# Nanobody substitutions at a helical surface of PilT

The nanobody covered a mostly helical surface of the twitching motility protein PilT from Actinomycetota, possibly a single domain of it. There, leucine, valine and tryptophan side chains lay among acidic residues and short loops. All structures and outcomes described here were computed, not measured.

Target sequence: MTYLLDTHALVWALTAPEKLSARAREVITDLGNELAVSAASAWELSTKVRLGKWPEADLLLDGFAAHVRRLRAAPLAISIDDSLAAGRLAWVHRDPFDRMLVAQAASRGITIITMDRAIADYAVSTLW

Starting nanobody: DVQLVESGGGVVQPGGSLRLSCVASGYSVSNLVVGWYRQAPGKEREKVAHILGGDPTYYADSAKGRFTISRDESKNTVYLQMNSLRPEDTAAYYCRAAIVAERLSYWGQGTLVTVSS

Folding the sequences together gives this model.
């Protein structure tokens, strides 16, 4: 099956995978599953580092694409259609990165790996 | 609270080698992202290398091919093996550790490396 990592799940998977839930860790390590990492997560991380809101994530920016490849995760580009869908979600949640992740997952029928309650309450399918 | 203690700095001739150690306490090094940084006099602090909790490594262009970062979980220590040292590697070297998802980071006090003929 195909799973989309949310930004926090991605950070755990890259930096301290034993901190993932047992279920998320099993899904991420199962070679029969396909993982995706959205460009929205790269954008979120680099933005929050620049703004001083997540300075520790600076450690991840250098070599980021290589680190994602080591997870066996496919990069997921943002299309115009993804962007329109994210903006049109009937969801009061304002975070544009979360909205992009939800829109990309919904349009592809894939499950989001996330511990975020707001995403879990709205998205079609989530796992943690 | 995480504490980091660097050691292994010293004076070495060009072409020589040194191994820096960063001993962590208060948290398992296997759950930390650890980076080595350096600051030469009058220059900005720059990252040299990092190692993620899952084993992936990164090297700055100036270090690639000459430096190796590694982790020894039994000693709760991260190493920077520095080979083929050059005068421009002269700097104070600092260990930084982070629990990135928790937005916490820590610095050591540094160890001095001098490369001179």
């Amino acid at each position: 099956m195909t799973y989309l990592l949310d930004t926090h799940a991605l950070v755990w998977a890259l930096t301290a995978p034993e901190k993932l839930s047992a279920r998320a860790r099993e899904v991420i390590t199962d070679l029969g599953n396909e993982l995706a990492v959205s460009a929205a997560s790269a954008w979120e991380l680099s933005t929050k580092v620049r703004l001083g809101k997540w300075p520790e994530a600076d450690l991840l920016l250098d070599g980021f694409a290589a680190h994602v490849r080591r997870l066996r995760a496919a990069p997921l580009a943002i299309s115009i259609d993804d962007s329109l869908a994210a903006g049109r979600l009937a969801w009061v949640h304002r975070d544009p990165f979360d909205r992009m992740l939800v829109a990309q997952a919904a349009s592809r029928g894939i499950t989001i790996i996330t511990m975020d309650r707001a995403i879990a309450d709205y998205a079609v399918s989530t796992l943690w | 609270d995480v504490q980091l203690v660097e050691s292994g700095g010293g004076v070495v001739q060009p072409g020589g080698s040194l191994r820096l150690s960063c001993v962590a306490s208060g948290y398992s090094v296997s759950n930390l992202v650890v980076g080595w940084y350096r600051q030469a006099p009058g220059k900005e602090r720059e990252k040299v290398a990092h190692i993620l909790g899952g084993d992936p490594t990164y090297y700055a262009d100036s270090a690639k091919g000459r430096f190796t970062i590694s982790r020894d979980e039994s000693k709760n220590t991260v190493y920077l093996q520095m080979n083929s040292l050059r005068p421009e590697d002269t700097a104070a070297y600092y260990c930084r550790a982070a629990i990135v998802a928790e937005r916490l980071s820590y610095w050591g006090q540094g160890t001095l490396v001098t490369v001179s003929s």

Numbering runs sequentially along each chain rather than by an antibody scheme. Target residues are always labelled as such; all others belong to the binder.

At the start, CDR1 met target T15, A16, E18 and L59. CDR2 and the framework covered target L59, L60, D62, G63 and H67, while CDR3 reached target H8, V11, W12 and the stretch around W54. Each mutant was compared with its parent, the best design up to that point.

## G54->N + A101->M

G54 in CDR2 only grazed target L14, while A101 in CDR3 touched target W12 and hydrogen-bonded through its backbone to target H8. The mutant was a stronger predicted binder and became the parent.

M101 nestled against target H8, V11, W12 and W54. N54 lay against target L14 and P17 and hydrogen-bonded to the target backbone at A13 and L14, and G53 also bonded to target L14. E102 left target W12, and R103 no longer sat near the like-charged target K48. Flexible methionine plausibly suited the aromatic patch while asparagine secured CDR2, but their contributions could not be separated.

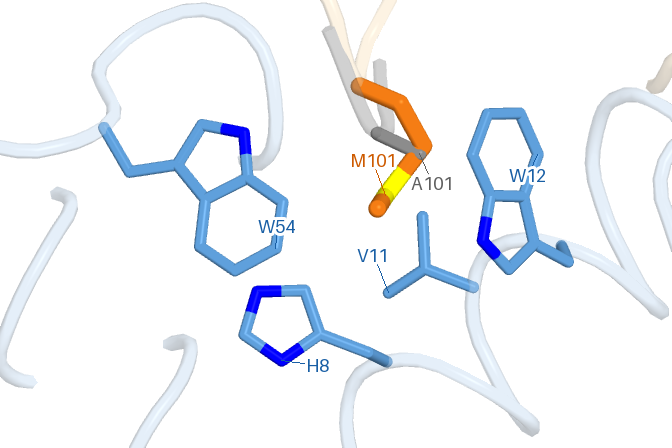
A101->M beside target H8, V11, W12 and W54, with the old side chain gray, the new one orange and target residues blue. Here and below, any dashes link polar atoms that lie close in one sampled model; the text follows the consensus of the predictions, so the two can differ.

## Y58->I

Y58 in CDR2 rested against target D62 and G63. In the model, isoleucine appeared to impair binding, and the parent was kept.

I58 touched target H67 instead. H50 lost its contact with target D62 and its hydrogen bond to target H67, and Y37 left target L59. A short, branched side chain probably could not cover this loop as a flat ring did.

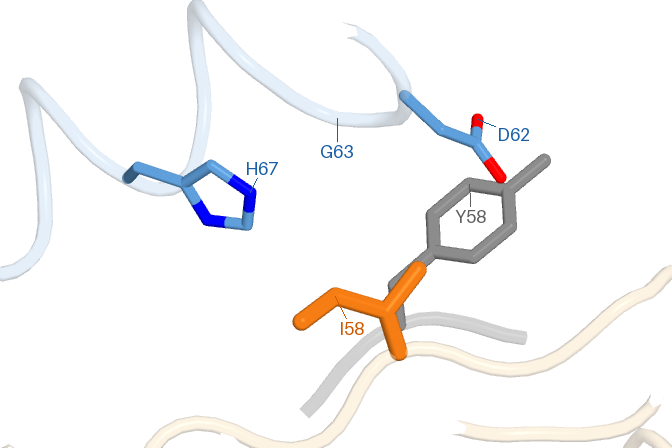
Y58->I with target D62, G63 and H67.

## L52->E + T57->V

In CDR2, L52 sat among target L14, L60 and H67, while T57 only brushed target H67. Together the substitutions sharply decreased predicted affinity.

The mutant could not be placed reliably on the target. Burying a carboxylate between leucines is costly, making E52 the likelier cause, although V57 was not tested alone.

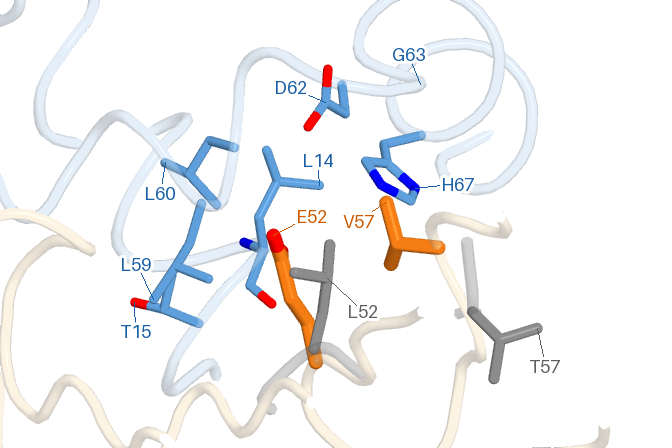
L52->E + T57->V overlaid on the parent's pose, with target L14, T15, L59, L60, D62, G63 and H67.

## G53->I + Y58->F

G53 formed a backbone hydrogen bond with target L14, and Y58 covered target D62 and G63. The pair amounted to a large downgrade in predicted binding.

F58 kept the tyrosine's contacts. I53 met target T15 and P17, but its bond to target L14 was gone, and N54 lost its hold on target L14 and P17. The added bulk at 53 probably displaced a turn that needed to approach closely.

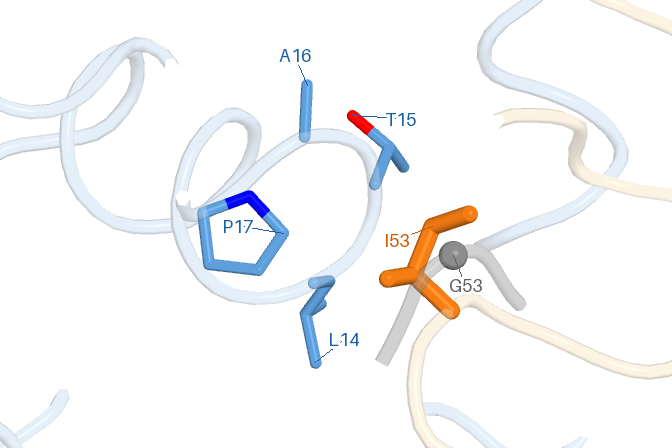
G53->I with target L14, T15, A16 and P17.

## G53->D + N54->Q

Both original residues bonded to the backbone of target L14, and N54 also contacted target A13 and P17. After these substitutions, the nanobody was expected to bind more loosely.

D53 touched target T15 and P17 and brought its negative charge near target E18. Q54 made no lasting contact, and R96 slipped off target L59. Charge repulsion and a disturbed turn may both have contributed.

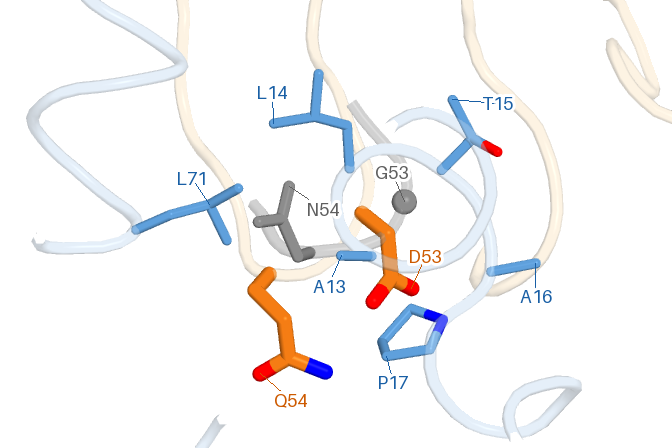
G53->D + N54->Q with target A13, L14, T15, A16, P17 and L71.

## Y58->F + R96->M

Y58 lay over target D62 and G63, while R96 in CDR3 formed a salt bridge with target D58 and leaned on target L59. This mutant underperformed the parent in the prediction.

F58 again preserved the ring's contacts, and M96 still reached target L59. Neutral methionine could not form the salt bridge, whose loss was the most evident explanation.

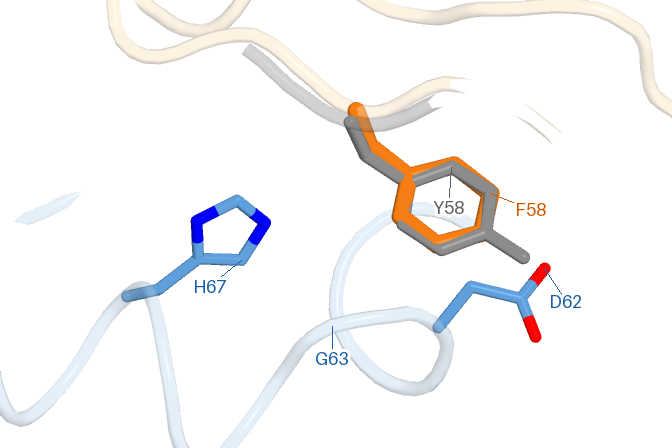
Y58->F with target D62, G63 and H67.

## L52->F + Y58->F

L52 fitted among target L14, L60 and H67, and Y58 met target D62 and G63. The mutant was a much weaker predicted binder than its parent.

F52 added a contact with target T15, while F58 held only target D62. Both G53 and N54 lost their backbone bonds to target L14. The larger side chain at 52 may have propped the turn away, so an extra contact came at the expense of close fit.

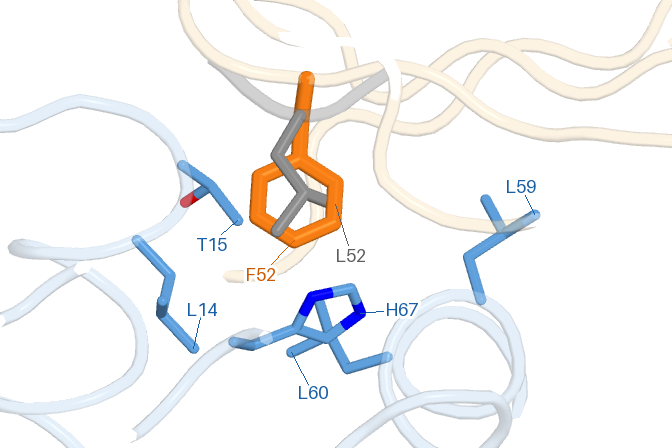
L52->F with target L14, T15, L59, L60 and H67.

## Y58->W

This time the tyrosine over target D62 and G63 was replaced on its own. Tryptophan appeared to enhance binding in the model, and this mutant became the parent.

W58 rested on target D62 without holding target G63, and framework K47 gained contact with target D62. The broad indole may have helped seat that aspartate against the binder, though the contacts explained the gain only partly.

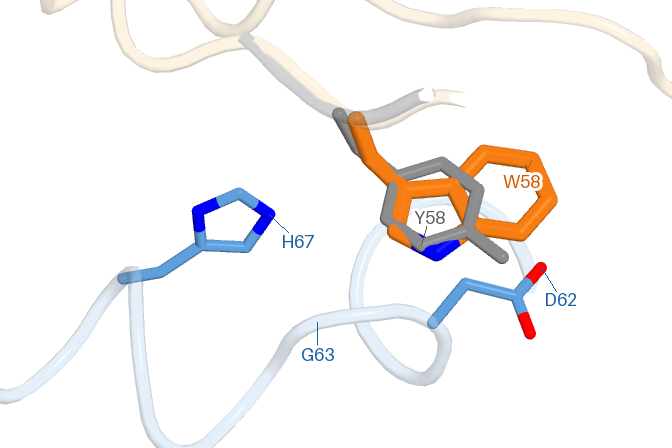
Y58->W with target D62, G63 and H67.

## G35->P

G35, at the end of CDR1, lay just within reach of target L59. Proline decreased the predicted affinity.

P35 made firmer contact with target L59, but Y37 lost that leucine and H50 lost its hydrogen bond to the leucine's backbone. The rigid ring probably crowded a space that its neighbours already used well.

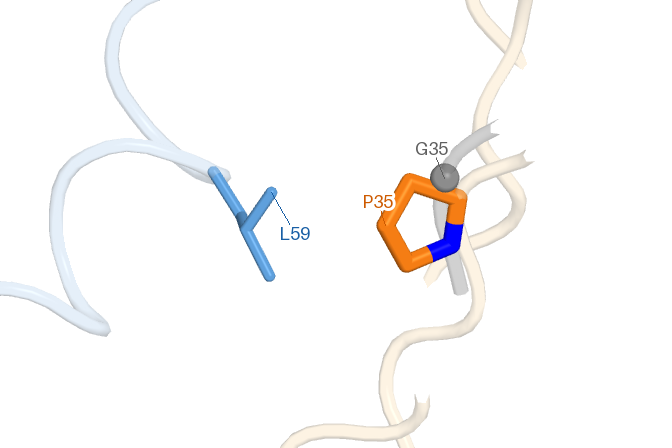
G35->P with target L59.

## S30->T

S30 in CDR1 made only glancing contact with target T15. The substitution was neutral for predicted binding, and the parent was retained.

T30 skimmed target T15 and E18. At this edge of the interface, an extra methyl group apparently had little to gain or disturb.

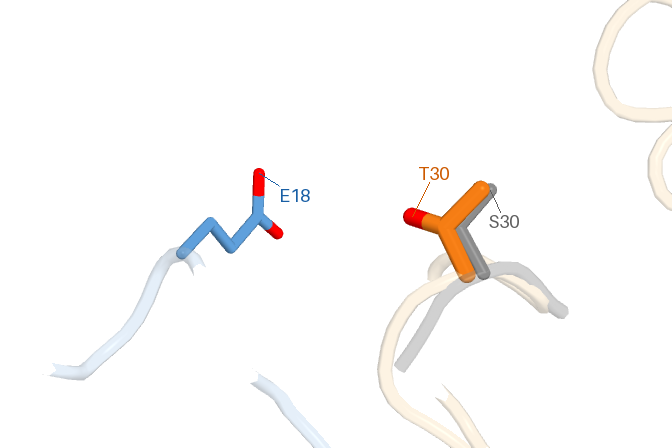
S30->T with target E18.

## G35->D + R103->G

G35 bordered target L59, while R103 in CDR3 lay against target W54 and hydrogen-bonded to the backbone of target K53. The mutant was expected to bind far more loosely.

No dependable binding mode emerged. Aspartate would put a charge beside a leucine, and glycine would uncover the target tryptophan and loosen CDR3. Either could have been responsible.

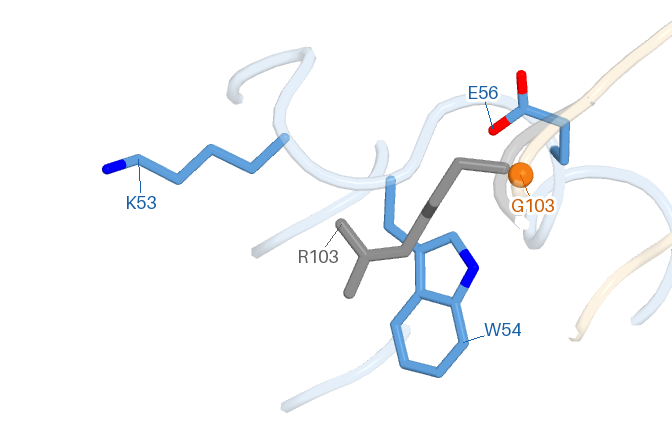
R103->G overlaid on the parent's pose, with target K53, W54 and E56.

## R103->Y

Here the arginine that contacted target K53 and W54 was changed alone. With tyrosine in place, the mutant roughly matched the parent in predicted binding and was not carried forward.

Y103 kept the contact with target W54 but not the hydrogen bond. This suggested that covering the tryptophan could suffice without a positive charge.

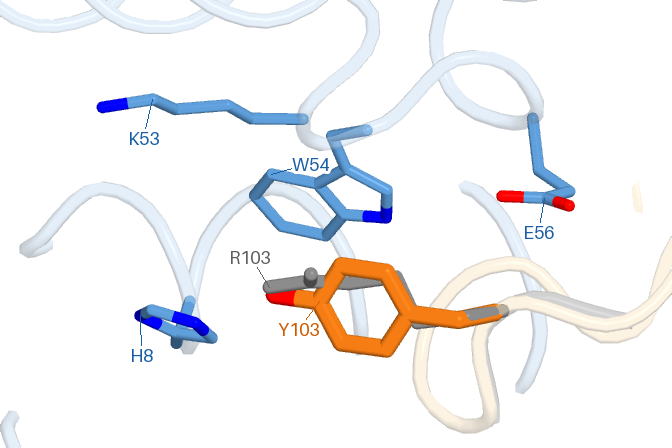
R103->Y with target H8, K53, W54 and E56.

## L32->N + V100->N

L32 in CDR1 scarcely reached target T15. V100 in CDR3 was surrounded by target V11, T15, W54, E56 and A57, with a backbone hydrogen bond to target W54. The mutant was a far weaker predicted binder.

Its position on the target was uncertain. A polar amide probably suited the valine's largely nonpolar niche poorly, although N32 might also have unsettled CDR1.

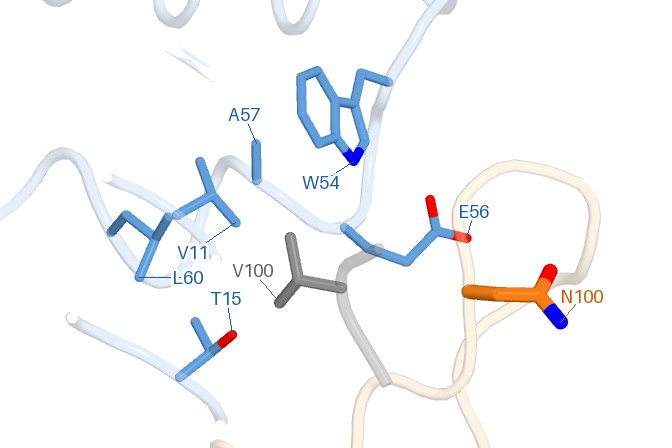
V100->N overlaid on the parent's pose, with target V11, T15, W54, E56, A57 and L60.

## H50->P + W58->E

H50 in CDR2 touched target L59 and D62 and hydrogen-bonded to target H67 and the target L59 backbone. W58 covered target D62. In the model, the pair appeared to impair binding severely.

P50 still touched target L59 and D62 but made neither hydrogen bond, and E58 placed an acid against target D62 and G63. Y37 and K47 gained bonds to target D58, while G53 and N54 let go of target L14. The binder seemed to have shifted, perhaps through both backbone strain and charge repulsion.

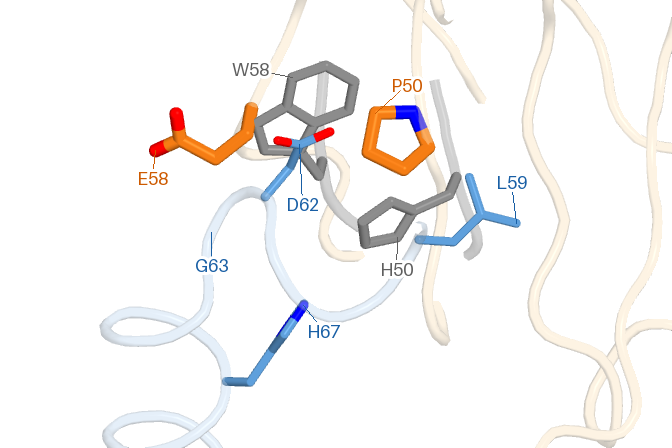
H50->P + W58->E with target L59, D62, G63 and H67.

## Y27->W + G53->S

Y27 in CDR1 brushed target K19, and G53 bonded to the backbone of target L14. These changes decreased predicted affinity.

W27 found no consistent partner. S53 touched target T15, but positions 52, 53 and 54 all lost their hold on target L14. As with isoleucine and aspartate, a side chain at 53 seemed to disrupt the turn, although glycine was never replaced alone.

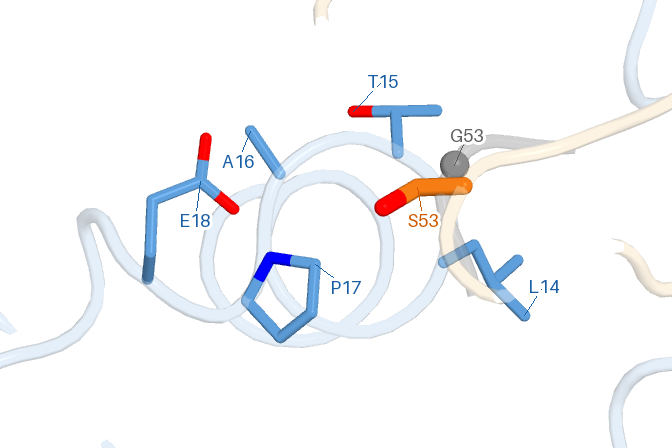
G53->S with target L14, T15, A16, P17 and E18.

## N54->S + R96->G

N54 lay against target L14 and P17, with a backbone bond to the former, while R96 paired with target D58 and touched target L59. The combination was a major downgrade in predicted binding.

No reliable complex was obtained. Glycine removed both the salt bridge and the arginine's nonpolar stem, and serine offered less surface than asparagine. Weakening separate anchors together was probably too costly.

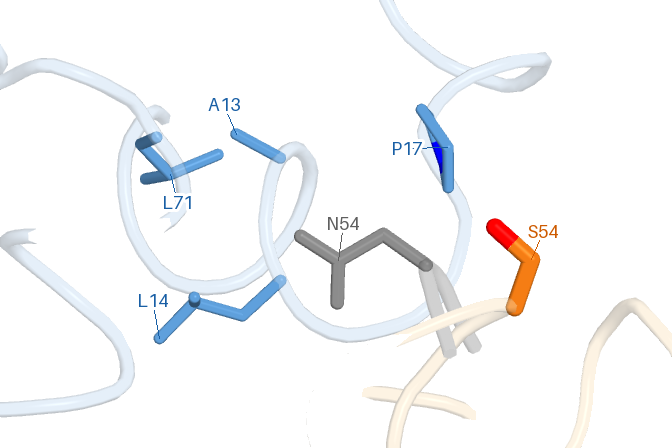
N54->S overlaid on the parent's pose, with target A13, L14, P17 and L71.

## P56->M + L104->K

P56 in CDR2 touched target R70, while L104 in CDR3 only skirted target E56. After these substitutions, the nanobody was predicted to bind more tightly, and both were kept.

M56 extended across target H67, R70 and L71, whereas K104 remained at the fringe of target E56. The methionine's wider reach was the more visible explanation, but lysine might have added attraction to the acidic surface.

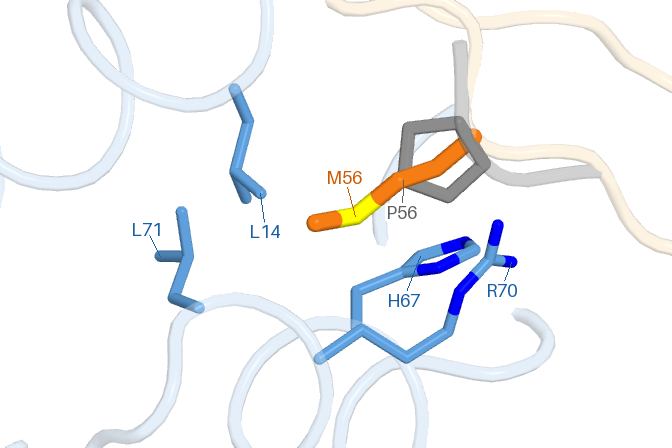
P56->M with target L14, H67, R70 and L71.

## The resulting design

The best design carried G54->N + P56->M + Y58->W + A101->M + L104->K. Its modelled interface was confident, and its predicted binding was far better than that of the starting nanobody.

Final sequence: DVQLVESGGGVVQPGGSLRLSCVASGYSVSNLVVGWYRQAPGKEREKVAHILGNDMTWYADSAKGRFTISRDESKNTVYLQMNSLRPEDTAAYYCRAAIVMERKSYWGQGTLVTVSS

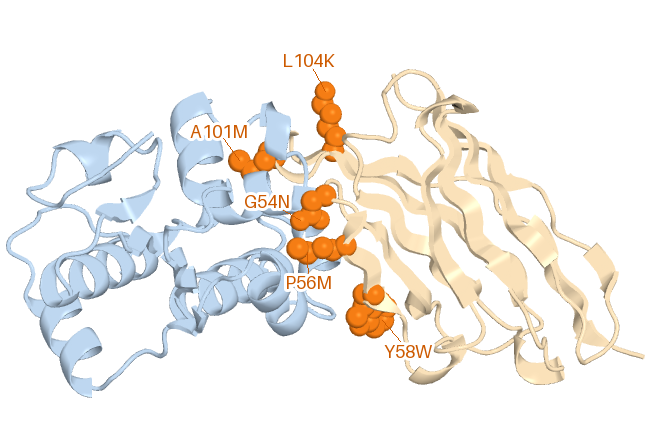
The final complex, with the target pale blue, the binder pale orange and side chains that differ from the start as orange spheres.

## What the predictions favored

The predictions favored nonpolar side chains sized to their sites: leucine at 52 between target L14 and L60, valine at 100 and methionine at 101 around target V11, W12 and W54, and methionine at 56 reaching target L71. Position 58 did best with tryptophan over target D62.

Polar anchors complemented this packing. G53 and N54 held the backbone of target L14, H50 bonded to target L59 and H67, and K47 and R96 paired with target D62 and D58. Position 30 tolerated threonine, and position 103 accepted arginine or tyrosine against target W54.

The models argued against any side chain tried at 53, extra bulk at 35 or 52, polar groups in nonpolar niches, acids near target E18 or D62, and loss of the charge at 96. Many of these inferences came from paired substitutions. Repeatedly, a new contact failed to help when it coincided with CDR2 losing its grip on the target backbone.